Biochemist: This site mixes greasy isoleucine, leucine and tryptophan side chains with charged residues and polar backbone. How does a binder cover the first kind without stranding the rest away from water? The target is a hexapeptide repeat-containing transferase from Campylobacter upsaliensis, possibly one domain of it, and the binder is a nanobody.

The target sequence: MNSSCTFMDRGGITIGDDVFIAPKVCLTTINHDFNPYNRKATFTKLIVIKDRVWIGINATICPGVTIGENSIIATGSVVTKDVPPNVIVGGNPAKILKRL

The starting nanobody: QVQLQESGGGLEQPGGSLRLSCATSGVGADQVAIGWYRQAPGKQRELVATFILGRYPRYADFVEGRFTISRDNAKNTVYLQMNGLRPEDTAVYYCHAITLDYRSGGVYDYWGQGTQVTVSS

The predicted pose of the binder on its target:
Amino acid sequence: MNSSCTFMDRGGITIGDDVFIAPKVCLTTINHDFNPYNRKATFTKLIVIKDRVWIGINATICPGVTIGENSIIATGSVVTKDVPPNVIVGGNPAKILKRL
Amino acid sequence: QVQLQESGGGLEQPGGSLRLSCATSGVGADQVAIGWYRQAPGKQRELVATFILGRYPRYADFVEGRFTISRDNAKNTVYLQMNGLRPEDTAVYYCHAITLDYRSGGVYDYWGQGTQVTVSS
Repeated sequence: MNSSCTFMDRGGITIGDDVFIAPKVCLTTINHDFNPYNRKATFTKLIVIKDRVWIGINATICPGVTIGENSIIATGSVVTKDVPPNVIVGGNPAKILKRL
Repeated sequence: QVQLQESGGGLEQPGGSLRLSCATSGVGADQVAIGWYRQAPGKQRELVATFILGRYPRYADFVEGRFTISRDNAKNTVYLQMNGLRPEDTAVYYCHAITLDYRSGGVYDYWGQGTQVTVSS
């Protein structure tokens, strides 16, 4: 795990074996109310990262996402939905680029 | 420039064996998958076997333990040992590689020209 990563982990983060997380990755389990007078309210959801996942530089993993085993998160991606195993995803929002 | 060259196809009887080879060049540390697809006449290409993340073999369900993917890194060669051949294994077999540019996120496919495998009764 790289020292420049950000963990907003109030909702829990589970990380499998042999996971690589590149610099500047943000794993956030928290969100806030859009209402500016209720900004202290938070919503949390678990992030799960399965075995052998590779997360590229400056990626963001949003609350509630599960990343399936062996999958690759391309550089700079914003992952808003679950990622199946054995794929490469990329972009904002991230989409499947290739099945391995 | 990535290049993939298949060899080892041919005609075989049911129950027989063939070993396919894929000589690779220009595929380095950015290789995230390398393996074999096949295409029978009138059908779409389908995965047969692949190494993912440089190490982990995956097989299509129809392989049923009959084929084994292997590699020799010193020779830059990937093999498919095909045993227990059946007529439905008749197809053109393609070597396939996926690379990922870790800086840009670009994903690229490379295909060989294919080698014919024919299994006839």

Structural biologist: Every effect I describe rests on how a structure prediction rates the interface, so structures and outcomes alike are computed, not measured. Numbering runs sequentially along each chain, with no antibody scheme. Residues are the binder's unless I call them the target's, and the parent sequence is the best design so far.

Biochemist: Does I52G+R58K+L100F+R103D give better predicted affinity than the starting sequence has?

Structural biologist: No, far poorer predicted affinity. In the parent's CDR2, I52 rests on target N70 and L100, while R58 lies against target N86 and hydrogen-bonds to the backbone of target L100. In CDR3, binder L100 and R103 only graze the surface. The variant has no reliable placement, and the four changes cannot be judged separately.

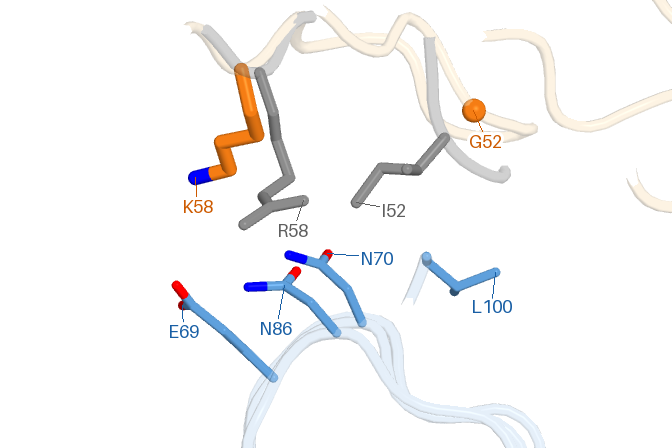
R58K and I52G, with the variant laid onto the earlier pose near target N70, N86 and L100; old side chains are gray, new ones orange and target residues blue. These views use one predicted model apiece and draw its polar contacts as dashes; the text follows the consensus of the predictions, so the two can differ.

Biochemist: True or false: the L53E variant and the parent sequence are predicted to bind about equally.

Structural biologist: False; the variant is predicted to bind worse. L53 in CDR2 sits against target N70 and I72, and with glutamate no dependable pose emerges. A carboxylate probably pays too much to shed water beside an isoleucine.

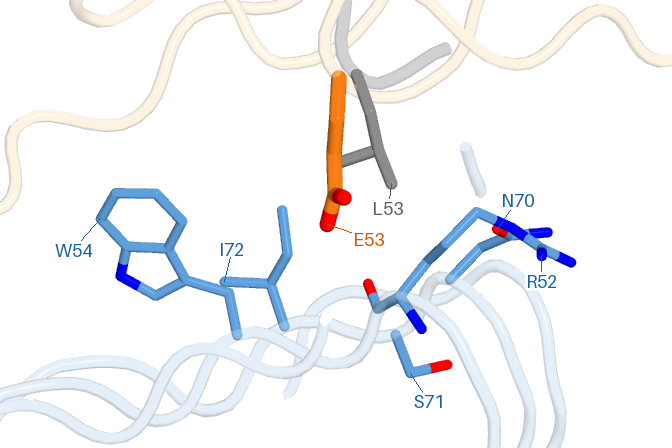
L53E beside target W54, N70 and I72.

Biochemist: Would one expect R58I to bind less well than the parent?

Structural biologist: Yes, weaker binding is expected. Isoleucine's side chain cannot donate arginine's hydrogen bond to the backbone of target L100, and the docking becomes uncertain. That bond, or the long reach to target N86, seems to matter.

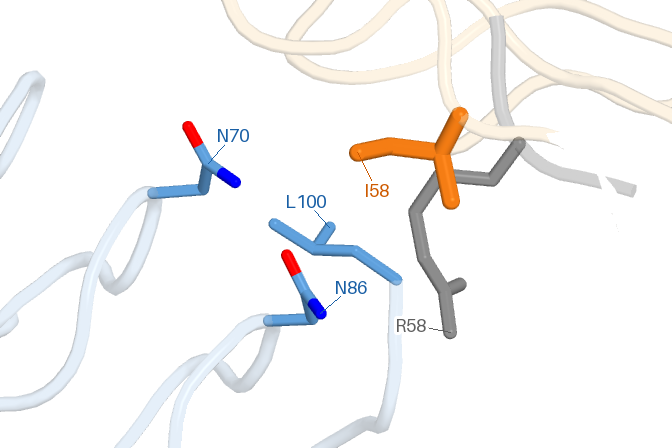
R58I near target N70, N86 and L100.

Biochemist: If we make I52L+L53I+R58K+R103D, do we lose predicted affinity?

Structural biologist: Yes, predicted affinity falls sharply. The three CDR2 changes look conservative, but together they reshape the side chains meeting target N70, I72, N86 and L100, while R103D reverses a charge near target T75. No trustworthy pose remains to suggest which is responsible.

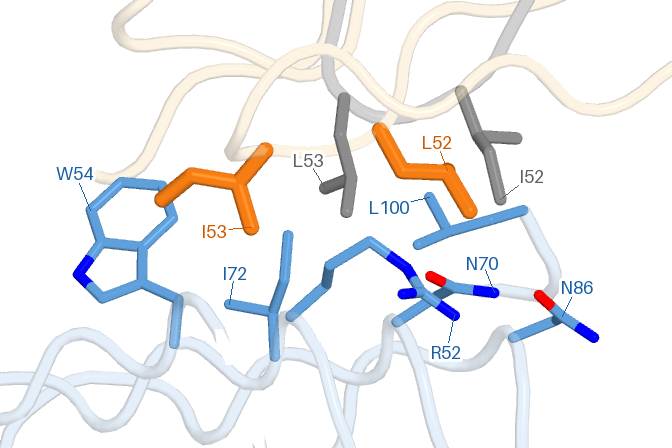
I52L and L53I facing target N70, I72 and L100.

Biochemist: Can you tell me how modelled binding shifts, if at all, with A29S?

Structural biologist: It stays about level in the model. Neither alanine nor serine at this CDR1 position keeps a contact with the target. The starting sequence remains the parent.

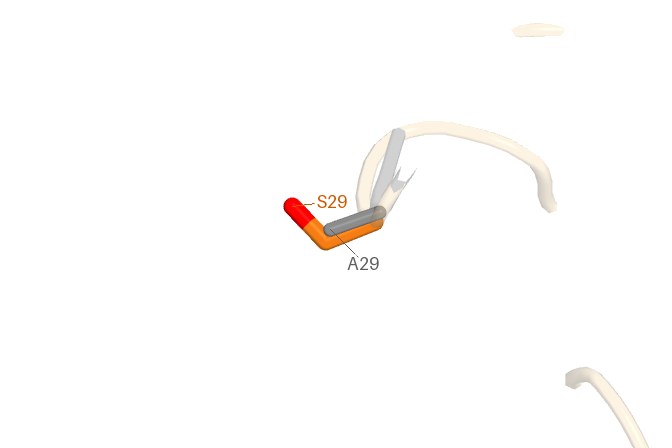
A29S, with no target residue close enough to draw.

Biochemist: Does I52L+Y102M+R103E+G105H improve on the parent's predicted affinity?

Structural biologist: Yes, predicted affinity is better, and all four changes enter the parent sequence. In CDR3, G105 hardly reaches the target, whereas histidine lies against target A74, G90 and L97 and hydrogen-bonds to the backbone of target T75 and G91. Y102M trades target W54 for target I72 and A74, with a bond between its own backbone and that of target T75.

L52 keeps isoleucine's partners, and E103 has no lasting contact. Elsewhere, binder L100 settles on target I88, while L53 stops packing against target N70, as does D109 against target K98. The richer CDR3 contacts are a plausible cause, but no change is isolated.

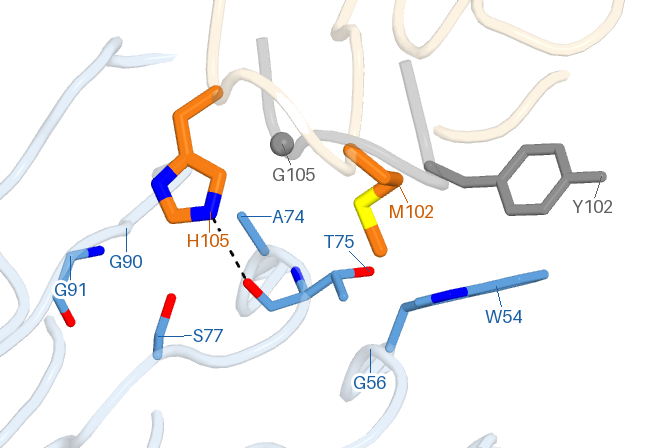
G105H and Y102M among target W54, A74, T75, G90 and G91.

Biochemist: True or false: V32N+A33P+L52H+L100W leaves predicted binding about equal to the new parent's.

Structural biologist: False; predicted binding is far worse. In the parent, V32 of CDR1 covers target I72, L52 covers target N70 and L100, and binder L100 meets target I88. The variant cannot be placed with confidence. Added polarity, a bulky tryptophan or proline's backbone constraint could each contribute.

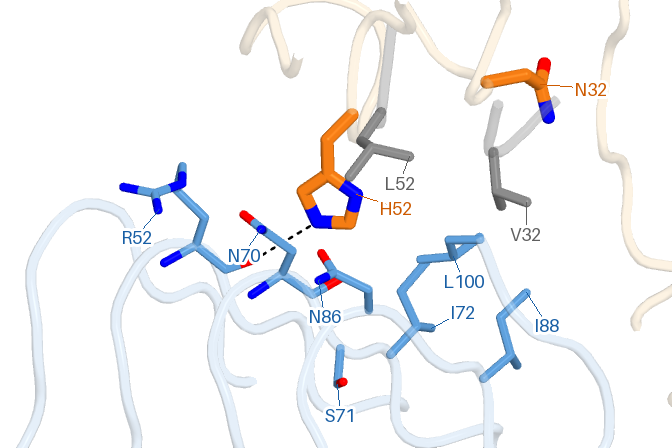
L52H and V32N near target N70, I72 and L100.

Biochemist: Is weaker binding expected from H105E?

Structural biologist: Yes, weaker binding is predicted. Glutamate still touches target A74 and G90, but loses target L97 and histidine's hydrogen bonds to the backbone. M102 also gives up target I72 and its backbone pairing with target T75, although Y56 picks up target D18. This single change suggests that histidine both fits its site and steadies the loop around it.

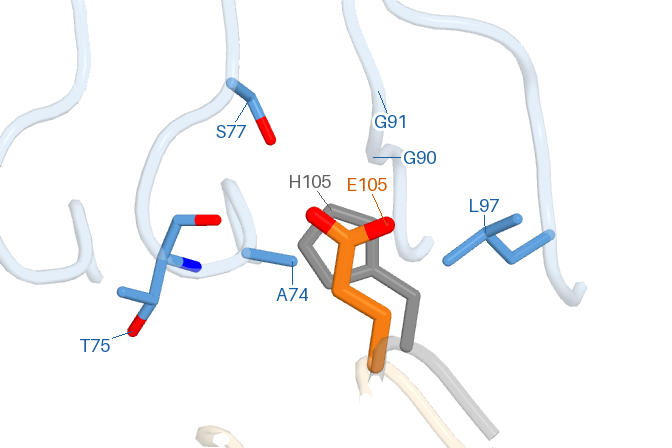
H105E beside target A74, T75, G90, G91 and L97.

Biochemist: If we make V32I+I98L, does computed affinity drop?

Structural biologist: Yes, computed affinity drops a long way. V32 contacts target I72, and I98 in CDR3 leans on target K98 and L100. Both replacements are hydrophobic, yet no convincing pose survives, so shape probably matters at one or both positions.

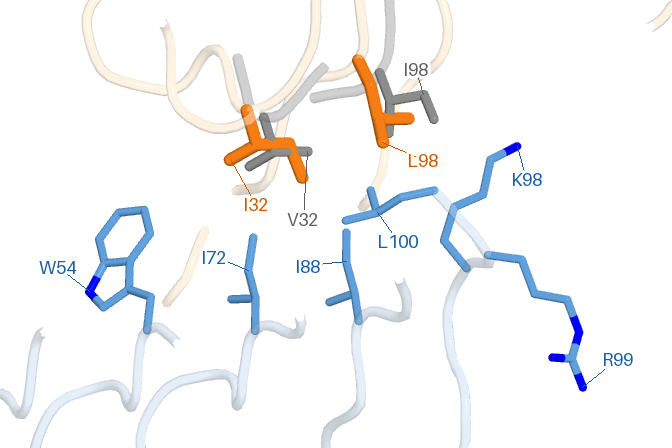
V32I and I98L near target I72, K98 and L100.

Biochemist: How does predicted binding shift, if at all, with I98F?

Structural biologist: The prediction shifts steeply downward. An aromatic ring may be too large or too flat for the space isoleucine fills against target K98 and L100, though the variant's pose is too uncertain to show a clash.

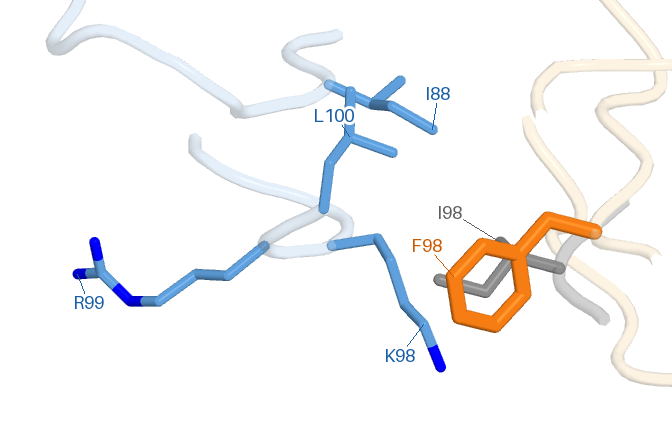
I98F beside target I88, K98, R99 and L100.

Biochemist: Does R55D+L100V give better predicted affinity than the parent has?

Structural biologist: Yes, better predicted affinity, and both changes carry forward. Valine meets target I88 as leucine does, and position 55 in CDR2 has no stable contact either way. The gains lie with neighbours: L53 and M102 now reach target W54, and Y56 reaches target N70. The loops may settle differently, but the contacts do not reveal which change causes that.

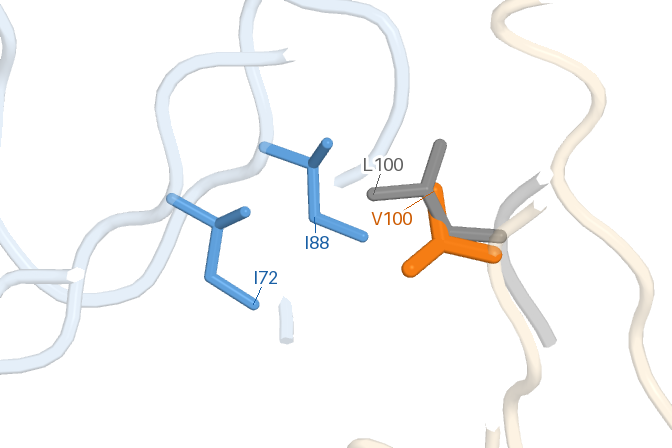
Binder L100V next to target I72 and I88.

Biochemist: True or false: L53I+Y56M is expected to bind about as well as this parent.

Structural biologist: False; it is expected to bind far worse. In CDR2, I53 retains target W54 and I72, while M56 retains target R52 but lacks tyrosine's contact with target N70. So modest a difference does not explain so large a loss.

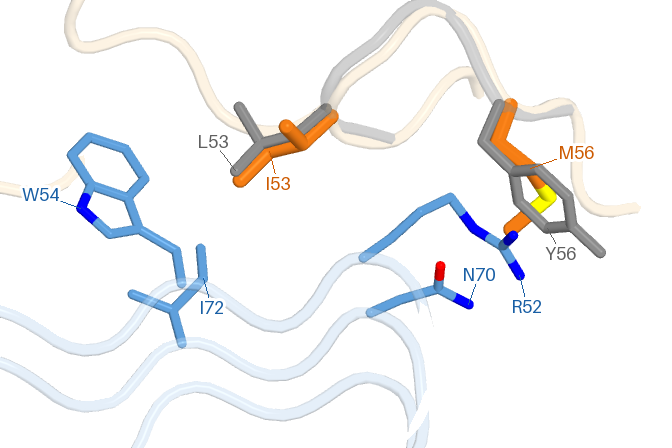
L53I and Y56M against target R52, W54, N70 and I72.

Biochemist: Would one expect R58K+M102W to bind less well?

Structural biologist: Yes, much weaker binding is expected. The parent's M102 nestles among target W54, I72 and A74, with its backbone bonded to target T75, and the variant finds no reliable pose. A rigid indole may not fit where flexible methionine does, or lysine may fail to reproduce R58's bond to target L100.

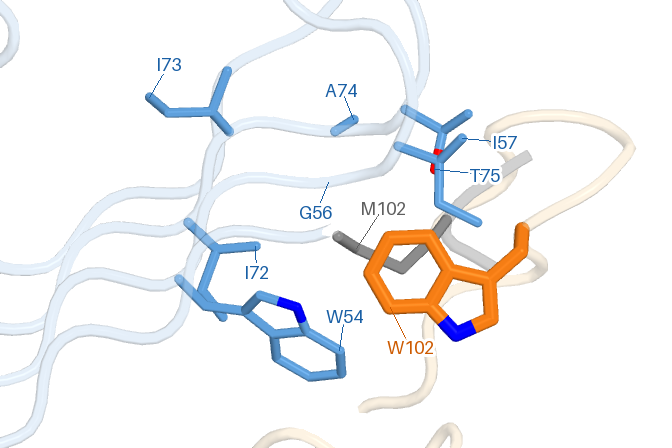
M102W among target W54, I72, A74 and T75.

Biochemist: If we make M102F+G106R, do we lose modelled affinity?

Structural biologist: Yes, modelled affinity falls heavily. Phenylalanine keeps target W54 and A74 but loses target I72 and the hydrogen bonds to target T75. Position 106 makes no persistent contact in either form, but replacing glycine could restrict how CDR3 turns, so either change may be at fault.

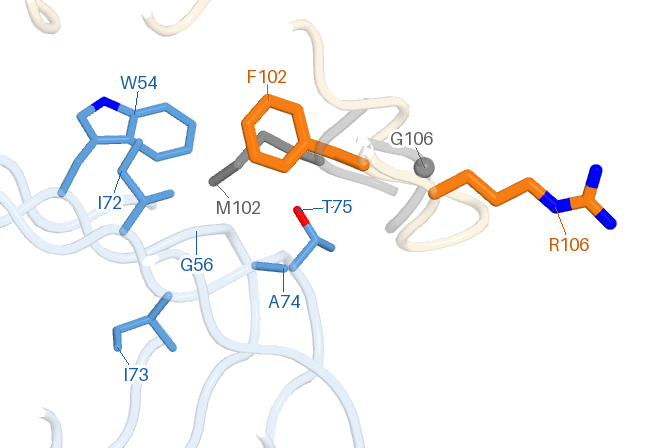
M102F and G106R near target W54, I72, A74 and T75.

Biochemist: Can you say how predicted binding moves, if at all, with V100L+M102F+E103R+H105G?

Structural biologist: It is predicted to move downward. Binder position 100 leaves target I88, and position 103 loses the contact glutamate now makes with target T75. F102 keeps target W54 and a bond to target T75 but sheds target I72 and A74. G105 merely brushes target L97, without histidine's hydrogen bond. D109 regains packing against target K98, apparently too little to offset a thinner CDR3 interface.

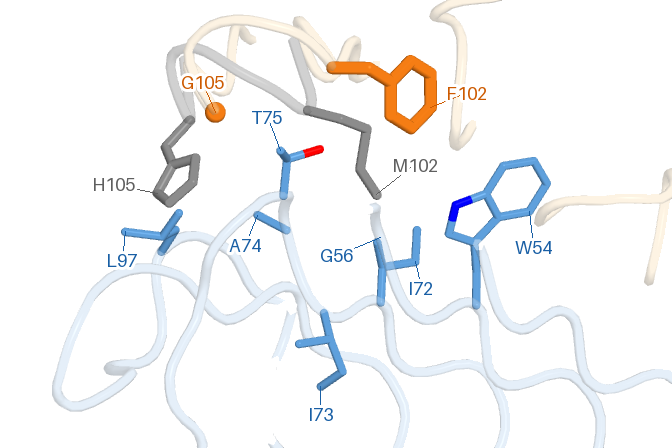
M102F and H105G near target W54, A74, T75 and L97.

Biochemist: Does G54F give better predicted affinity than the parent has?

Structural biologist: Yes, predicted affinity improves, and the change is kept. Glycine at this CDR2 position has no regular partner, while phenylalanine lies against target D18 and R52, although Y56 lets go of target N70. Aromatic rings pair well with arginine's flat, charged end, so the gain probably comes from covering more of this polar patch.

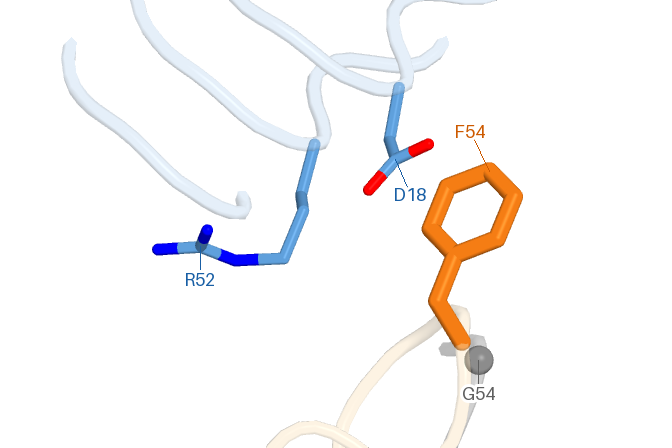
G54F beside target D18 and R52.

Biochemist: Which design is best overall?

Structural biologist: The one carrying I52L+G54F+R55D+L100V+Y102M+R103E+G105H. It is predicted to bind far better than the start, and its interface is modelled with confidence.

Its sequence: QVQLQESGGGLEQPGGSLRLSCATSGVGADQVAIGWYRQAPGKQRELVATFLLFDYPRYADFVEGRFTISRDNAKNTVYLQMNGLRPEDTAVYYCHAITVDMESHGVYDYWGQGTQVTVSS

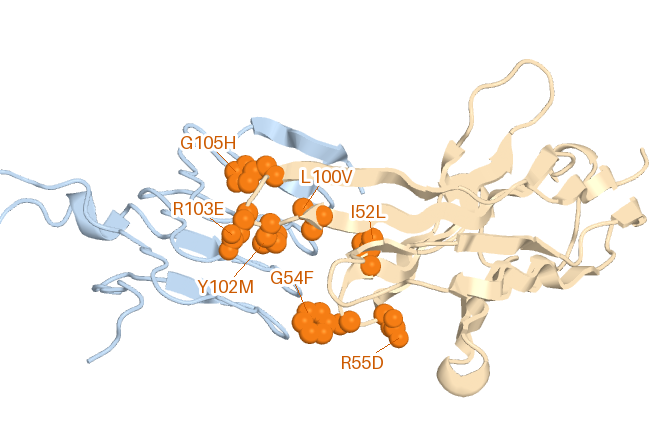
The whole final complex, with the target pale blue, the binder pale orange and side chains that differ from the start as orange spheres.

Biochemist: So what does this target want from a binder?

Structural biologist: The predictions favor closely fitted aliphatic side chains over the hydrophobic surface: V32 on target I72, L53 on target W54 and I72, L52 and I98 on target L100, and V100 and V107 on target I88. In CDR3 they favor packing combined with hydrogen bonds to the backbone at target T75, supplied by flexible M102 and by H105. For the polar parts, they favor aromatic F54 and Y56 against target R52, and arginine at 58 bonding to the backbone of target L100. D109 keeps a salt bridge with target K98, though no variant tests it.

Single changes argue against glutamate at 53 or 105, isoleucine at 58 and phenylalanine at 98. Lysine at 58, and phenylalanine or tryptophan at 102, also look unfavorable, but appear only in combinations. Even swaps between similar hydrophobic residues deserve caution, because the predictions seem to favor a matching shape as well as matching chemistry.